# Mutating a minibinder against a DUF3870 domain

The binder covers a patch of β-strands on a DUF3870 domain-containing protein from Pseudonocardiaceae. This surface mixes hydrophobic and polar side chains, and is bordered by the target's N-terminal loop and a charged stretch of helix. The 71-residue binder meets it with its first and third helices.

Target sequence: MDARKHMIVVGYAKVPAQSTTHATREFFSISLLVEPPDSRVLAVDSTAATAMAREWLSSLLVGADLTADDAPYLAAVDRNYVGTAAGSIKQAIRDAWRRFPAG

Starting binder: SQAELERRFWEAEQRFAFLKMLGSRDRGAYEEVYRELTSVAEDAEREGVTDEQFLDRLEMATAMVQEQLNQ

This is the structural model for those sequences.
């Protein structure tokens, strides 16, 4: 990766505290590598807890066009990701799409 | 200005993201990112920045760098 050629778009998710005795926050991010002027995702990194989840997110998002609608990817998470992190994943995807400069 | 703080945040964020994607184990590099993110947060407070979206992202990025350092 070359910082002169590549850009990483980072999307974040912030979740409420889950502990009844101590407030803690779970944070989640995805990082989407692009090579402008191309808007298609070349690589994905994330803070998902398992390698399987990280690989699943990569397979979902590699090739995605950040100038197109994120709805198909949000729907895929709803349909195919069974787990408590699904909301955080969707929030992070929406955040990354929103931050992409083309808009 | 908030624009300058946003630029500094973006640059630090880029450094962290690239380090992570490369699988870097260079603790010093992550520490430098942590120091810069903390400095941006301090400057944002001093300047009275109220942009909740910016402040939330800065908080989350800082926490994630700290988590990396705790590994």
């Amino acid at each position: 990766m070359d910082a002169r050629k590549h850009m990483i778009v980072v999307g974040y998710a912030k979740v409420p505290a889950q502990s009844t005795t101590h407030a803690t926050r779970e944070f989640f991010s995805i990082s989407l590598l692009v090579e402008p002027p191309d808007s298609r995702v070349l690589a994905v990194d994330s803070t998902a807890a398992t390698a399987m989840a990280r690989e699943w997110l990569s397979s979902l998002l590699v090739g995605a066009d950040l100038t197109a609608d994120d709805a198909p990817y949000l729907a895929a998470v709803d349909r195919n990701y069974v787990g408590t992190a699904a909301g955080s994943i969707k929030q992070a995807i929406r955040d990354a799409w929103r931050r992409f400069p083309a808009g | 200005s908030q624009a300058e703080l946003e630029r500094r945040f973006w640059e630090a964020e880029q450094r962290f993201a690239f380090l992570k994607m490369l699988g870097s184990r260079d603790r010093g590099a992550y520490e430098e990112v942590y120091r810069e993110l903390t400095s941006v947060a301090e400057d944002a407070e001093r300047e009275g920045v109220t942009d909740e979206q910016f402040l939330d992202r800065l908080e989350m990025a800082t926490a994630m760098v700290q988590e990396q350092l705790n590994q």

All structures and binding effects here are computed rather than measured, and may be mistaken. Each mutant is compared with the parent sequence, the best design so far. Mutations are always in the binder.

## Lys20Arg

Lys20, in helix 1, only grazes the target's Asp45. What is the expected affinity change for Lys20Arg?

Prediction: An increase. Arg20 forms a salt bridge with Asp45 and a hydrogen bond to the backbone of the target's Ser46. Its broad guanidinium group probably lets it engage both at once. This mutant becomes the parent sequence.

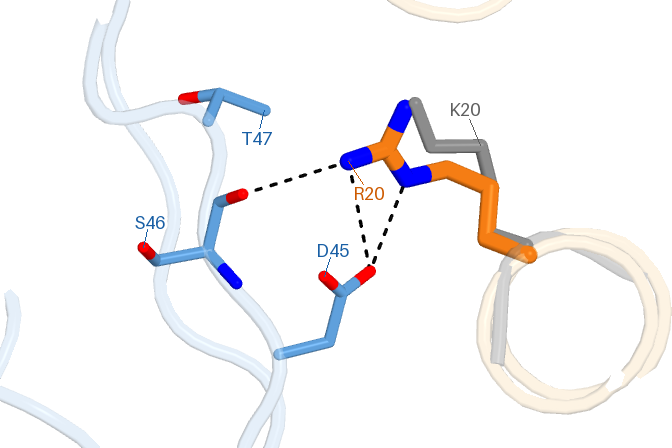
Lys20Arg beside Asp45, Ser46 and Thr47, with the old side chain gray, the new one orange and target residues blue. In every panel, a dashed line is a polar contact in that particular model; the discussion ignores those that don't recur across predictions.

## Phe18Leu

Phe18, in helix 1, rests against the target's Met1, Ala3, His6, Ile8 and Leu33. Would Phe18Leu be a stronger or a weaker candidate for binding?

Prediction: Neither; it seems equivalent. Leucine keeps only Met1 and Ile8, and the binder's Met21 loses touch with Met1. The ring's wider contacts apparently add little. The parent sequence stays.

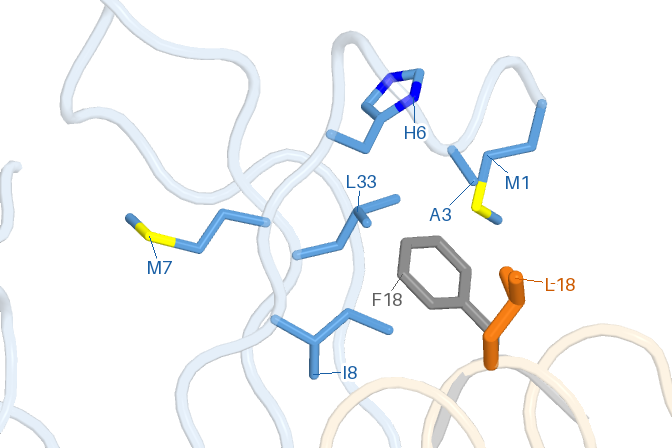
Phe18Leu with target residues Met1, Ala3, His6, Met7, Ile8 and Leu33.

## Gln14Asn

Gln14, in helix 1, lies against the target's Ile8 and hydrogen-bonds to its backbone. How does Gln14Asn affect binding?

Prediction: Neutral. The shorter amide preserves both interactions, which may be why the mutation is tolerated even though the binder's Met21 and Leu22 slip off the target's Met1. Gln14 is kept.

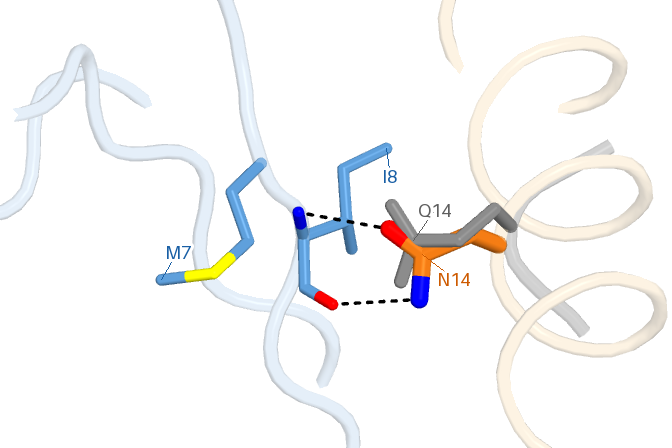
Gln14Asn beside the target's Met7 and Ile8.

## Glu13Asp

Glu13, in helix 1, packs against the target's Val10 and Tyr12, hydrogen-bonds to Tyr12 and forms a salt bridge with Arg99. Does Glu13Asp make this a weaker binder?

Prediction: Yes, much weaker. The mutant has no reliably modelled pose, so its contacts are unknown. Aspartate retains the charge but is one methylene shorter, plausibly too short to serve both Tyr12 and Arg99. Glu13 stays.

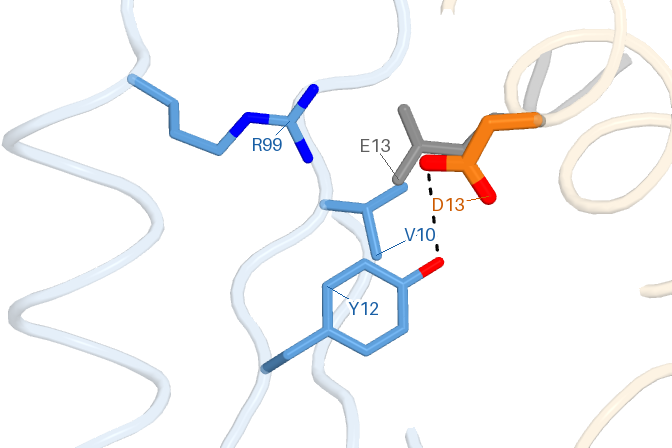
Glu13Asp with the target's Val10, Tyr12 and Arg99.

## Glu13Arg

Here the same glutamate, partner to the target's Tyr12 and Arg99, becomes arginine. True or false: Glu13Arg no longer binds as well as the parent sequence.

Prediction: True, it binds far less well. Again, no dependable pose emerges. Arginine is long enough, but would bring a positive charge toward Arg99. Together, the mutants at this position suggest a need for both reach and negative charge, and Glu13 remains.

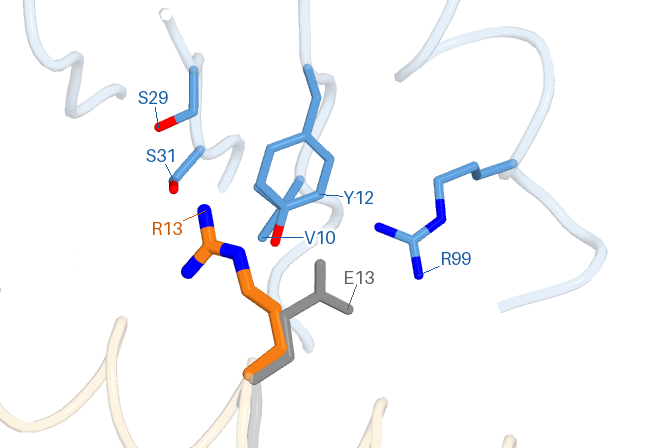
Glu13Arg, laid onto the earlier design's pose, with the target's Val10, Tyr12, Ser29, Ser31 and Arg99.

## Arg57Ala

Arg57, in helix 3, lies against the target's Tyr12 and Arg99 and makes a salt bridge with Asp95, while sitting near the like charges of Arg98 and Arg99. What affinity change is expected for Arg57Ala?

Prediction: A large decrease. The binder cannot be placed with confidence. Alanine would remove any repulsion, but also the packing and the link to Asp95, which probably matter more. The mutation is dropped.

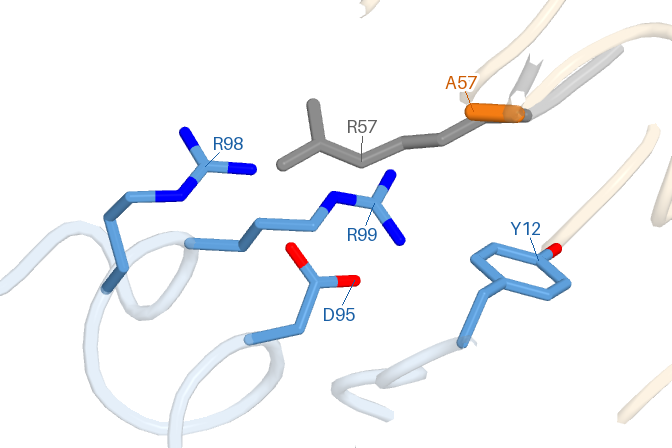
Arg57Ala with the target's Tyr12, Asp95, Arg98 and Arg99.

## Ala17Leu

Ala17, in helix 1, sets its methyl group against the target's Ile8. Would Ala17Leu be a stronger or a weaker candidate?

Prediction: Much weaker, it seems. Leucine adds contact with the target's Val10, but the binder's Arg20 loses its salt bridge to Asp45, and its Met21 leaves Ser31 and Leu33. The added bulk likely disturbs how the helix sits on the strands. Ala17 is retained.

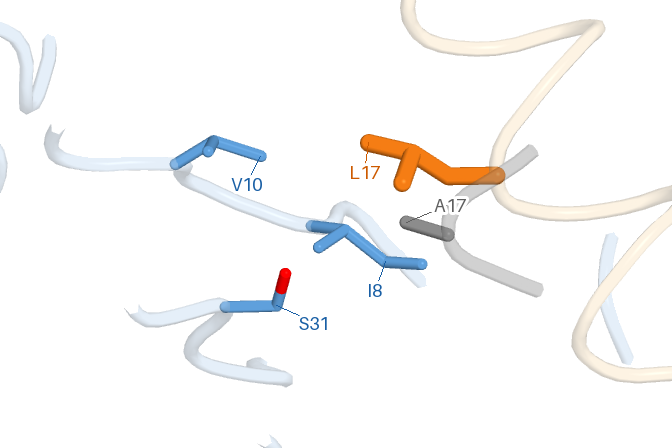
Ala17Leu beside the target's Ile8, Val10 and Ser31.

## Phe18Gln

Phe18, which spans the target's Met1, Ala3, His6, Ile8 and Leu33, now gives way to a polar residue. What is the effect of Phe18Gln on binding?

Prediction: Neutral. Like leucine, glutamine touches just Met1 and Ile8. This position seems to require neither a ring nor a strongly hydrophobic side chain. The parent sequence is unchanged.

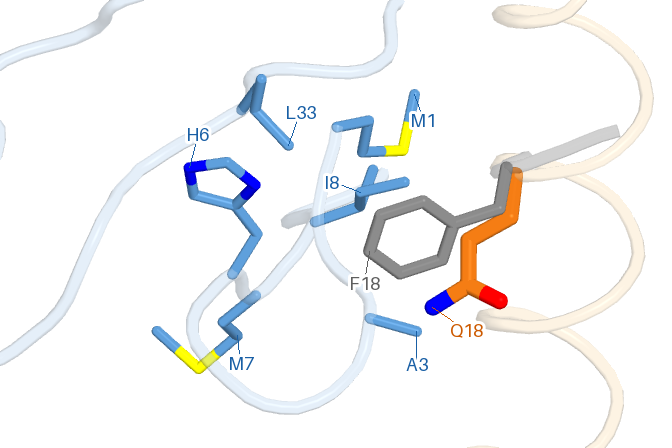
Phe18Gln with target residues Met1, Ala3, His6, Met7, Ile8 and Leu33.

## Glu59Gln

Glu59, in helix 3, pairs with the target's Arg25 in the starting model but has no consistent contact in the current parent sequence. Does Glu59Gln weaken binding?

Prediction: No, binding is essentially unchanged. Glutamine finds no stable partner either, so the charge probably contributes little. Glu59 stays.

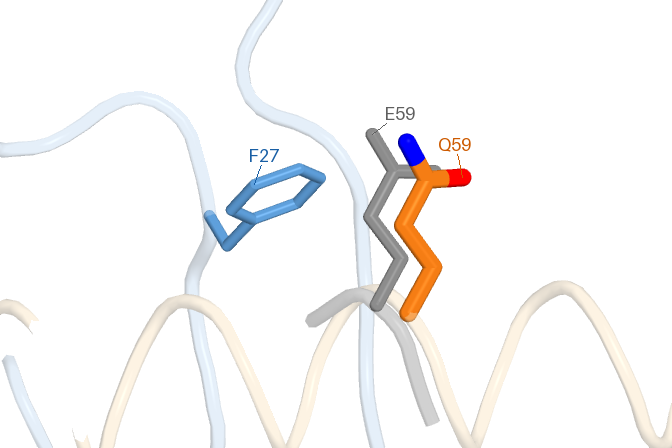
Glu59Gln near the target's Phe27.

## Gln14Met

Gln14 touches the target's Ile8 and hydrogen-bonds to its backbone. True or false: with Gln14Met, the binder no longer binds as well as the parent sequence.

Prediction: True, and by a wide margin. Methionine lies against the target's Met7 instead, and the binder's Trp10 picks up a hydrogen bond to the Ile8 backbone, apparently without compensating. Since asparagine is tolerated, the amide's hydrogen bond looks like the important feature. Gln14 remains.

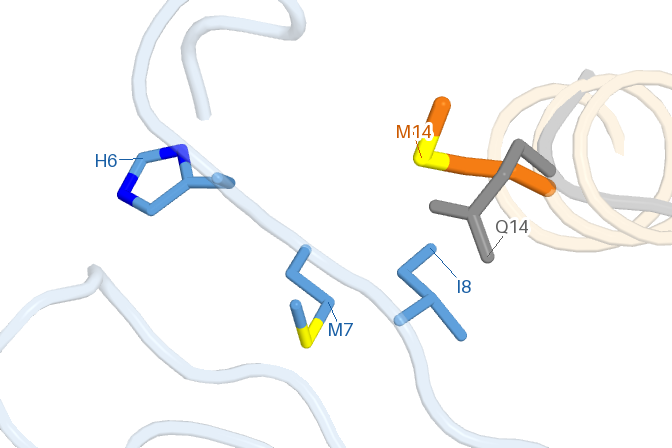
Gln14Met with the target's His6, Met7 and Ile8.

## Leu22Arg

Leu22, in helix 1, contacts only the target's Met1. What is the expected affinity change for Leu22Arg?

Prediction: None to speak of. Arginine merely brushes Met1. Chain ends are often mobile, which could explain why loosening this contact costs so little. Leu22 is kept.

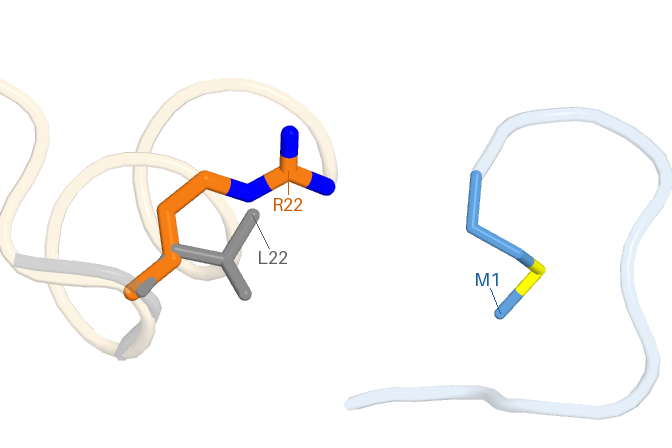
Leu22Arg beside the target's Met1.

## Leu22Gln

The same leucine, resting on the target's Met1, is swapped for an uncharged amide. Would Leu22Gln be a stronger or a weaker candidate?

Prediction: Neither; it looks equivalent. Glutamine maintains the Met1 contact. With hydrophobic, charged and neutral polar residues faring alike, this position appears peripheral. The parent sequence stands.

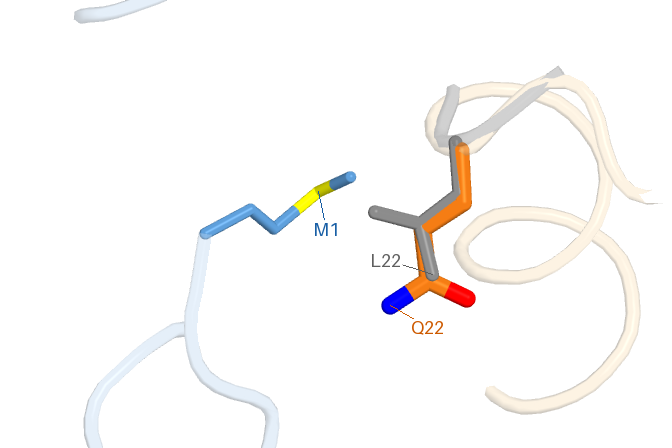
Leu22Gln beside the target's Met1.

## Glu59Asp

Glu59 still lacks a regular partner on the target. What does Glu59Asp do to binding?

Prediction: Nothing. Aspartate makes only glancing contact with the target's Arg25. The shortening that is so costly at binder position 13 seems harmless where there is no firm interaction to lose. Glu59 remains.

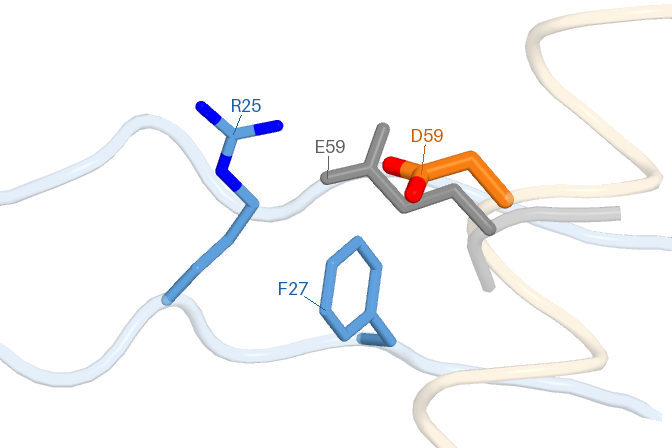
Glu59Asp with the target's Arg25 and Phe27.

## Arg57Lys

Arg57 packs against the target's Tyr12 and Arg99 and pairs with Asp95, close to the positive charges of Arg98 and Arg99. Does Arg57Lys make this a weaker binder?

Prediction: Yes, weaker. Lysine keeps the packing partners and the salt bridge, and no longer sits so near the like charges, so the contacts do not explain the loss. Perhaps a flat guanidinium group fills the site better than a slender amine. The mutation is not adopted.

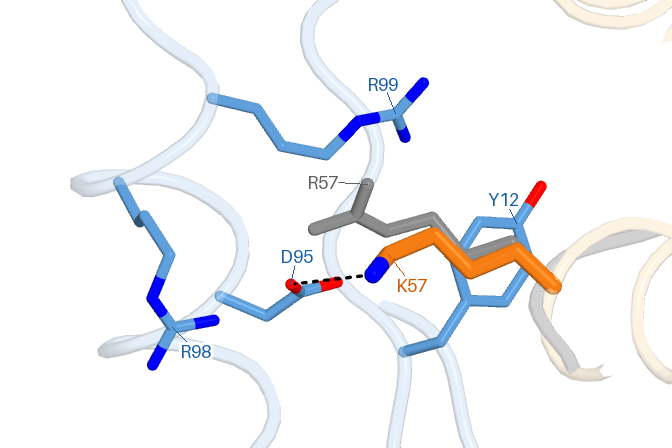
Arg57Lys with the target's Tyr12, Asp95, Arg98 and Arg99.

## Arg57Tyr

Arg57, set among the target's Tyr12, Asp95, Arg98 and Arg99, now becomes aromatic. True or false: Arg57Tyr no longer binds as well as the parent sequence.

Prediction: False; it binds much better now. Tyrosine packs against Tyr12, Asp95 and Arg99 and hydrogen-bonds to Asp95 and Arg98. It plausibly offers what arginine does, a flat surface and polar groups, without adding positive charge beside the target's arginines. This mutant, carrying Arg20 and Tyr57, becomes the parent sequence.

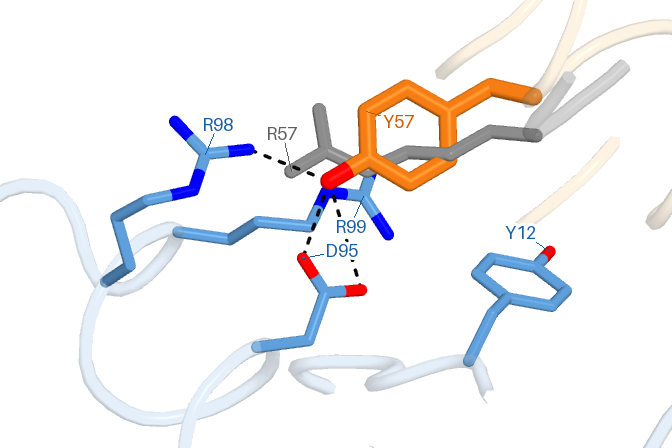
Arg57Tyr with the target's Tyr12, Asp95, Arg98 and Arg99.

## Ala17Phe

Ala17 touches only the target's Ile8. What affinity change is expected for Ala17Phe?

Prediction: A decrease. The ring reaches the target's Ile8, Val10, Tyr12 and Ser29, but other contacts go: the binder's Met21 loses Val44, its Glu59 loses the Phe27 contact it has in this parent sequence, and its Met64 loses Phe28. As with leucine, local gains seem to come at the expense of the overall fit. Ala17 stays.

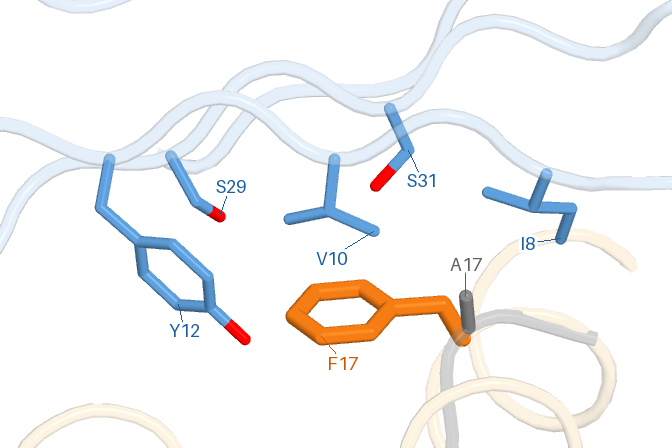
Ala17Phe with the target's Ile8, Val10, Tyr12, Ser29 and Ser31.

## Tyr57Ile

Tyr57 lies against the target's Tyr12, Asp95 and Arg99, with hydrogen bonds to Asp95 and Arg98. Would Tyr57Ile be a stronger or a weaker candidate?

Prediction: Far weaker, it seems. Isoleucine touches only Tyr12, and the binder's Met64 loses the target's Phe28. Hydrophobicity alone appears insufficient: like alanine, isoleucine lacks the reach and polarity to engage the target's helix. Tyr57 is retained.

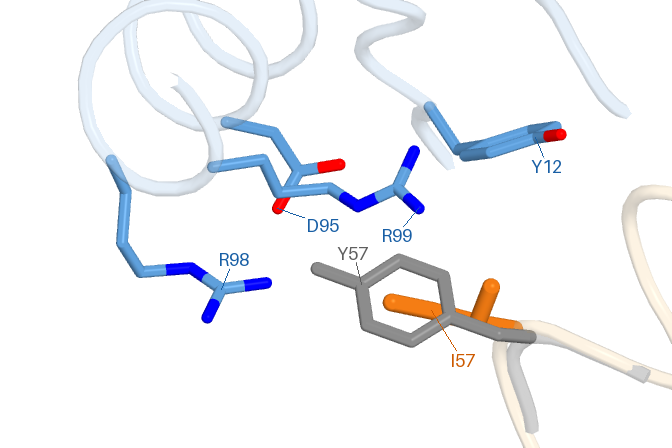
Tyr57Ile with the target's Tyr12, Asp95, Arg98 and Arg99.

## Met64Leu

Met64, in helix 3, contacts the target's Phe27, Phe28, Ser29 and Thr47. What is the effect of Met64Leu on binding?

Prediction: Positive. Leucine keeps Phe27 and Thr47, gives up Phe28 and Ser29, and gains Tyr12. Its compact, less flexible side chain may settle more neatly against the aromatic rings of Tyr12 and Phe27. Leu64 joins Arg20 and Tyr57 in the parent sequence.

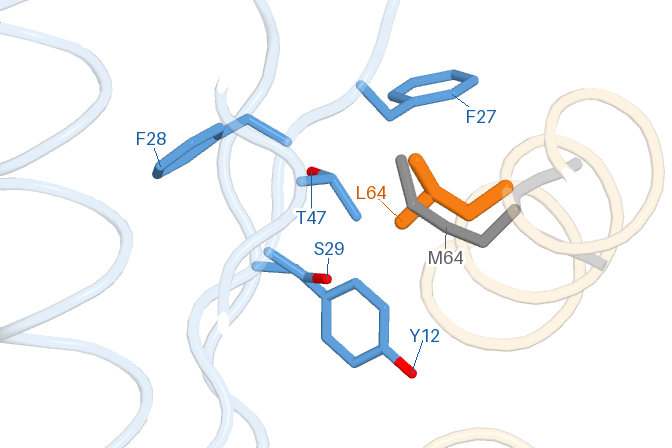
Met64Leu with the target's Tyr12, Phe27, Phe28, Ser29 and Thr47.

## Met60Leu

Met60, one turn away in helix 3, rests on the target's Tyr12, Lys14 and Phe27. Does Met60Leu weaken binding?

Prediction: Yes, it does. Leucine has the same neighbors, so direct contacts offer no clear explanation. Elsewhere, the binder's Met21 loses the target's Ala43 and its Glu59 loses Phe27, hinting that branching here shifts the fit. Met60 is kept.

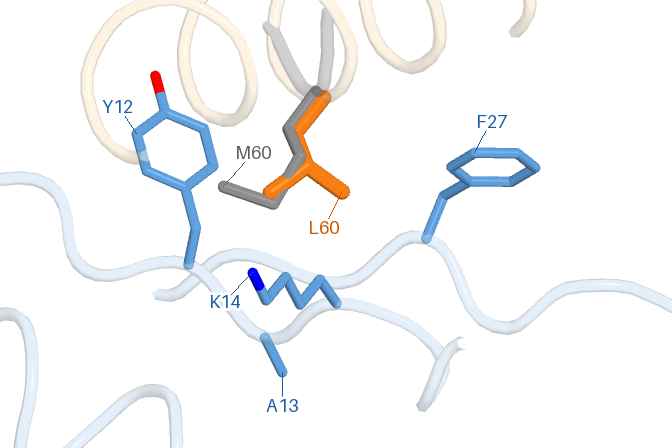
Met60Leu with the target's Tyr12, Ala13, Lys14 and Phe27.

## The resulting design

The best design carries Lys20Arg, Arg57Tyr and Met64Leu. It has a confidently modelled interface and is predicted to bind far better than the starting binder.

Final binder: SQAELERRFWEAEQRFAFLRMLGSRDRGAYEEVYRELTSVAEDAEREGVTDEQFLDYLEMATALVQEQLNQ

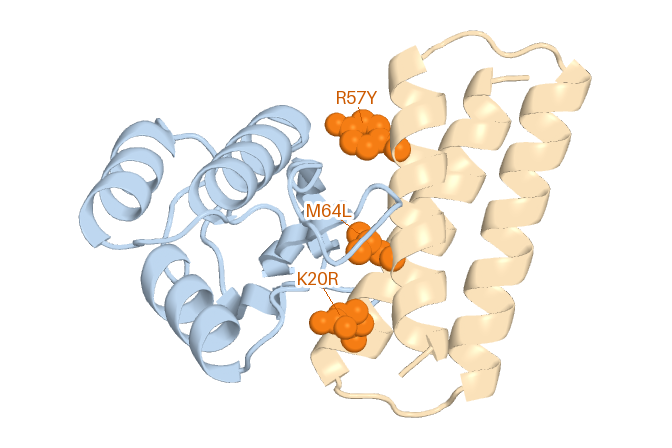
The final complex, with the target pale blue, the binder pale orange and side chains that differ from the start as orange spheres.

## What this target wants from a binder

The predictions favor a binder that surrounds the target's Tyr12 and engages the nearby charged helix. Binder position 13 calls for glutamate, with the length and charge to link Tyr12 and Arg99. Position 57 does best with tyrosine, flat and able to hydrogen-bond to Asp95 and Arg98. Over the target's Tyr12 and Phe27, the preference is for flexible methionine at 60 and leucine at 64.

Along helix 1, the models favor an amide at 14 for the target's Ile8 backbone, a small alanine at 17, and arginine at 20 for Asp45 and the Ser46 backbone. The binder's Met21 packs broadly on the strands and its Asp56 pairs with the target's Lys14, but neither is tested by mutation. Positions 18, 22 and 59 tolerate every replacement tried.

The changes predicted to hurt are shortening or reversing the charge of Glu13, replacing the amide at 14 with methionine, adding bulk at 17, placing alanine, isoleucine or lysine at 57, and using leucine at 60.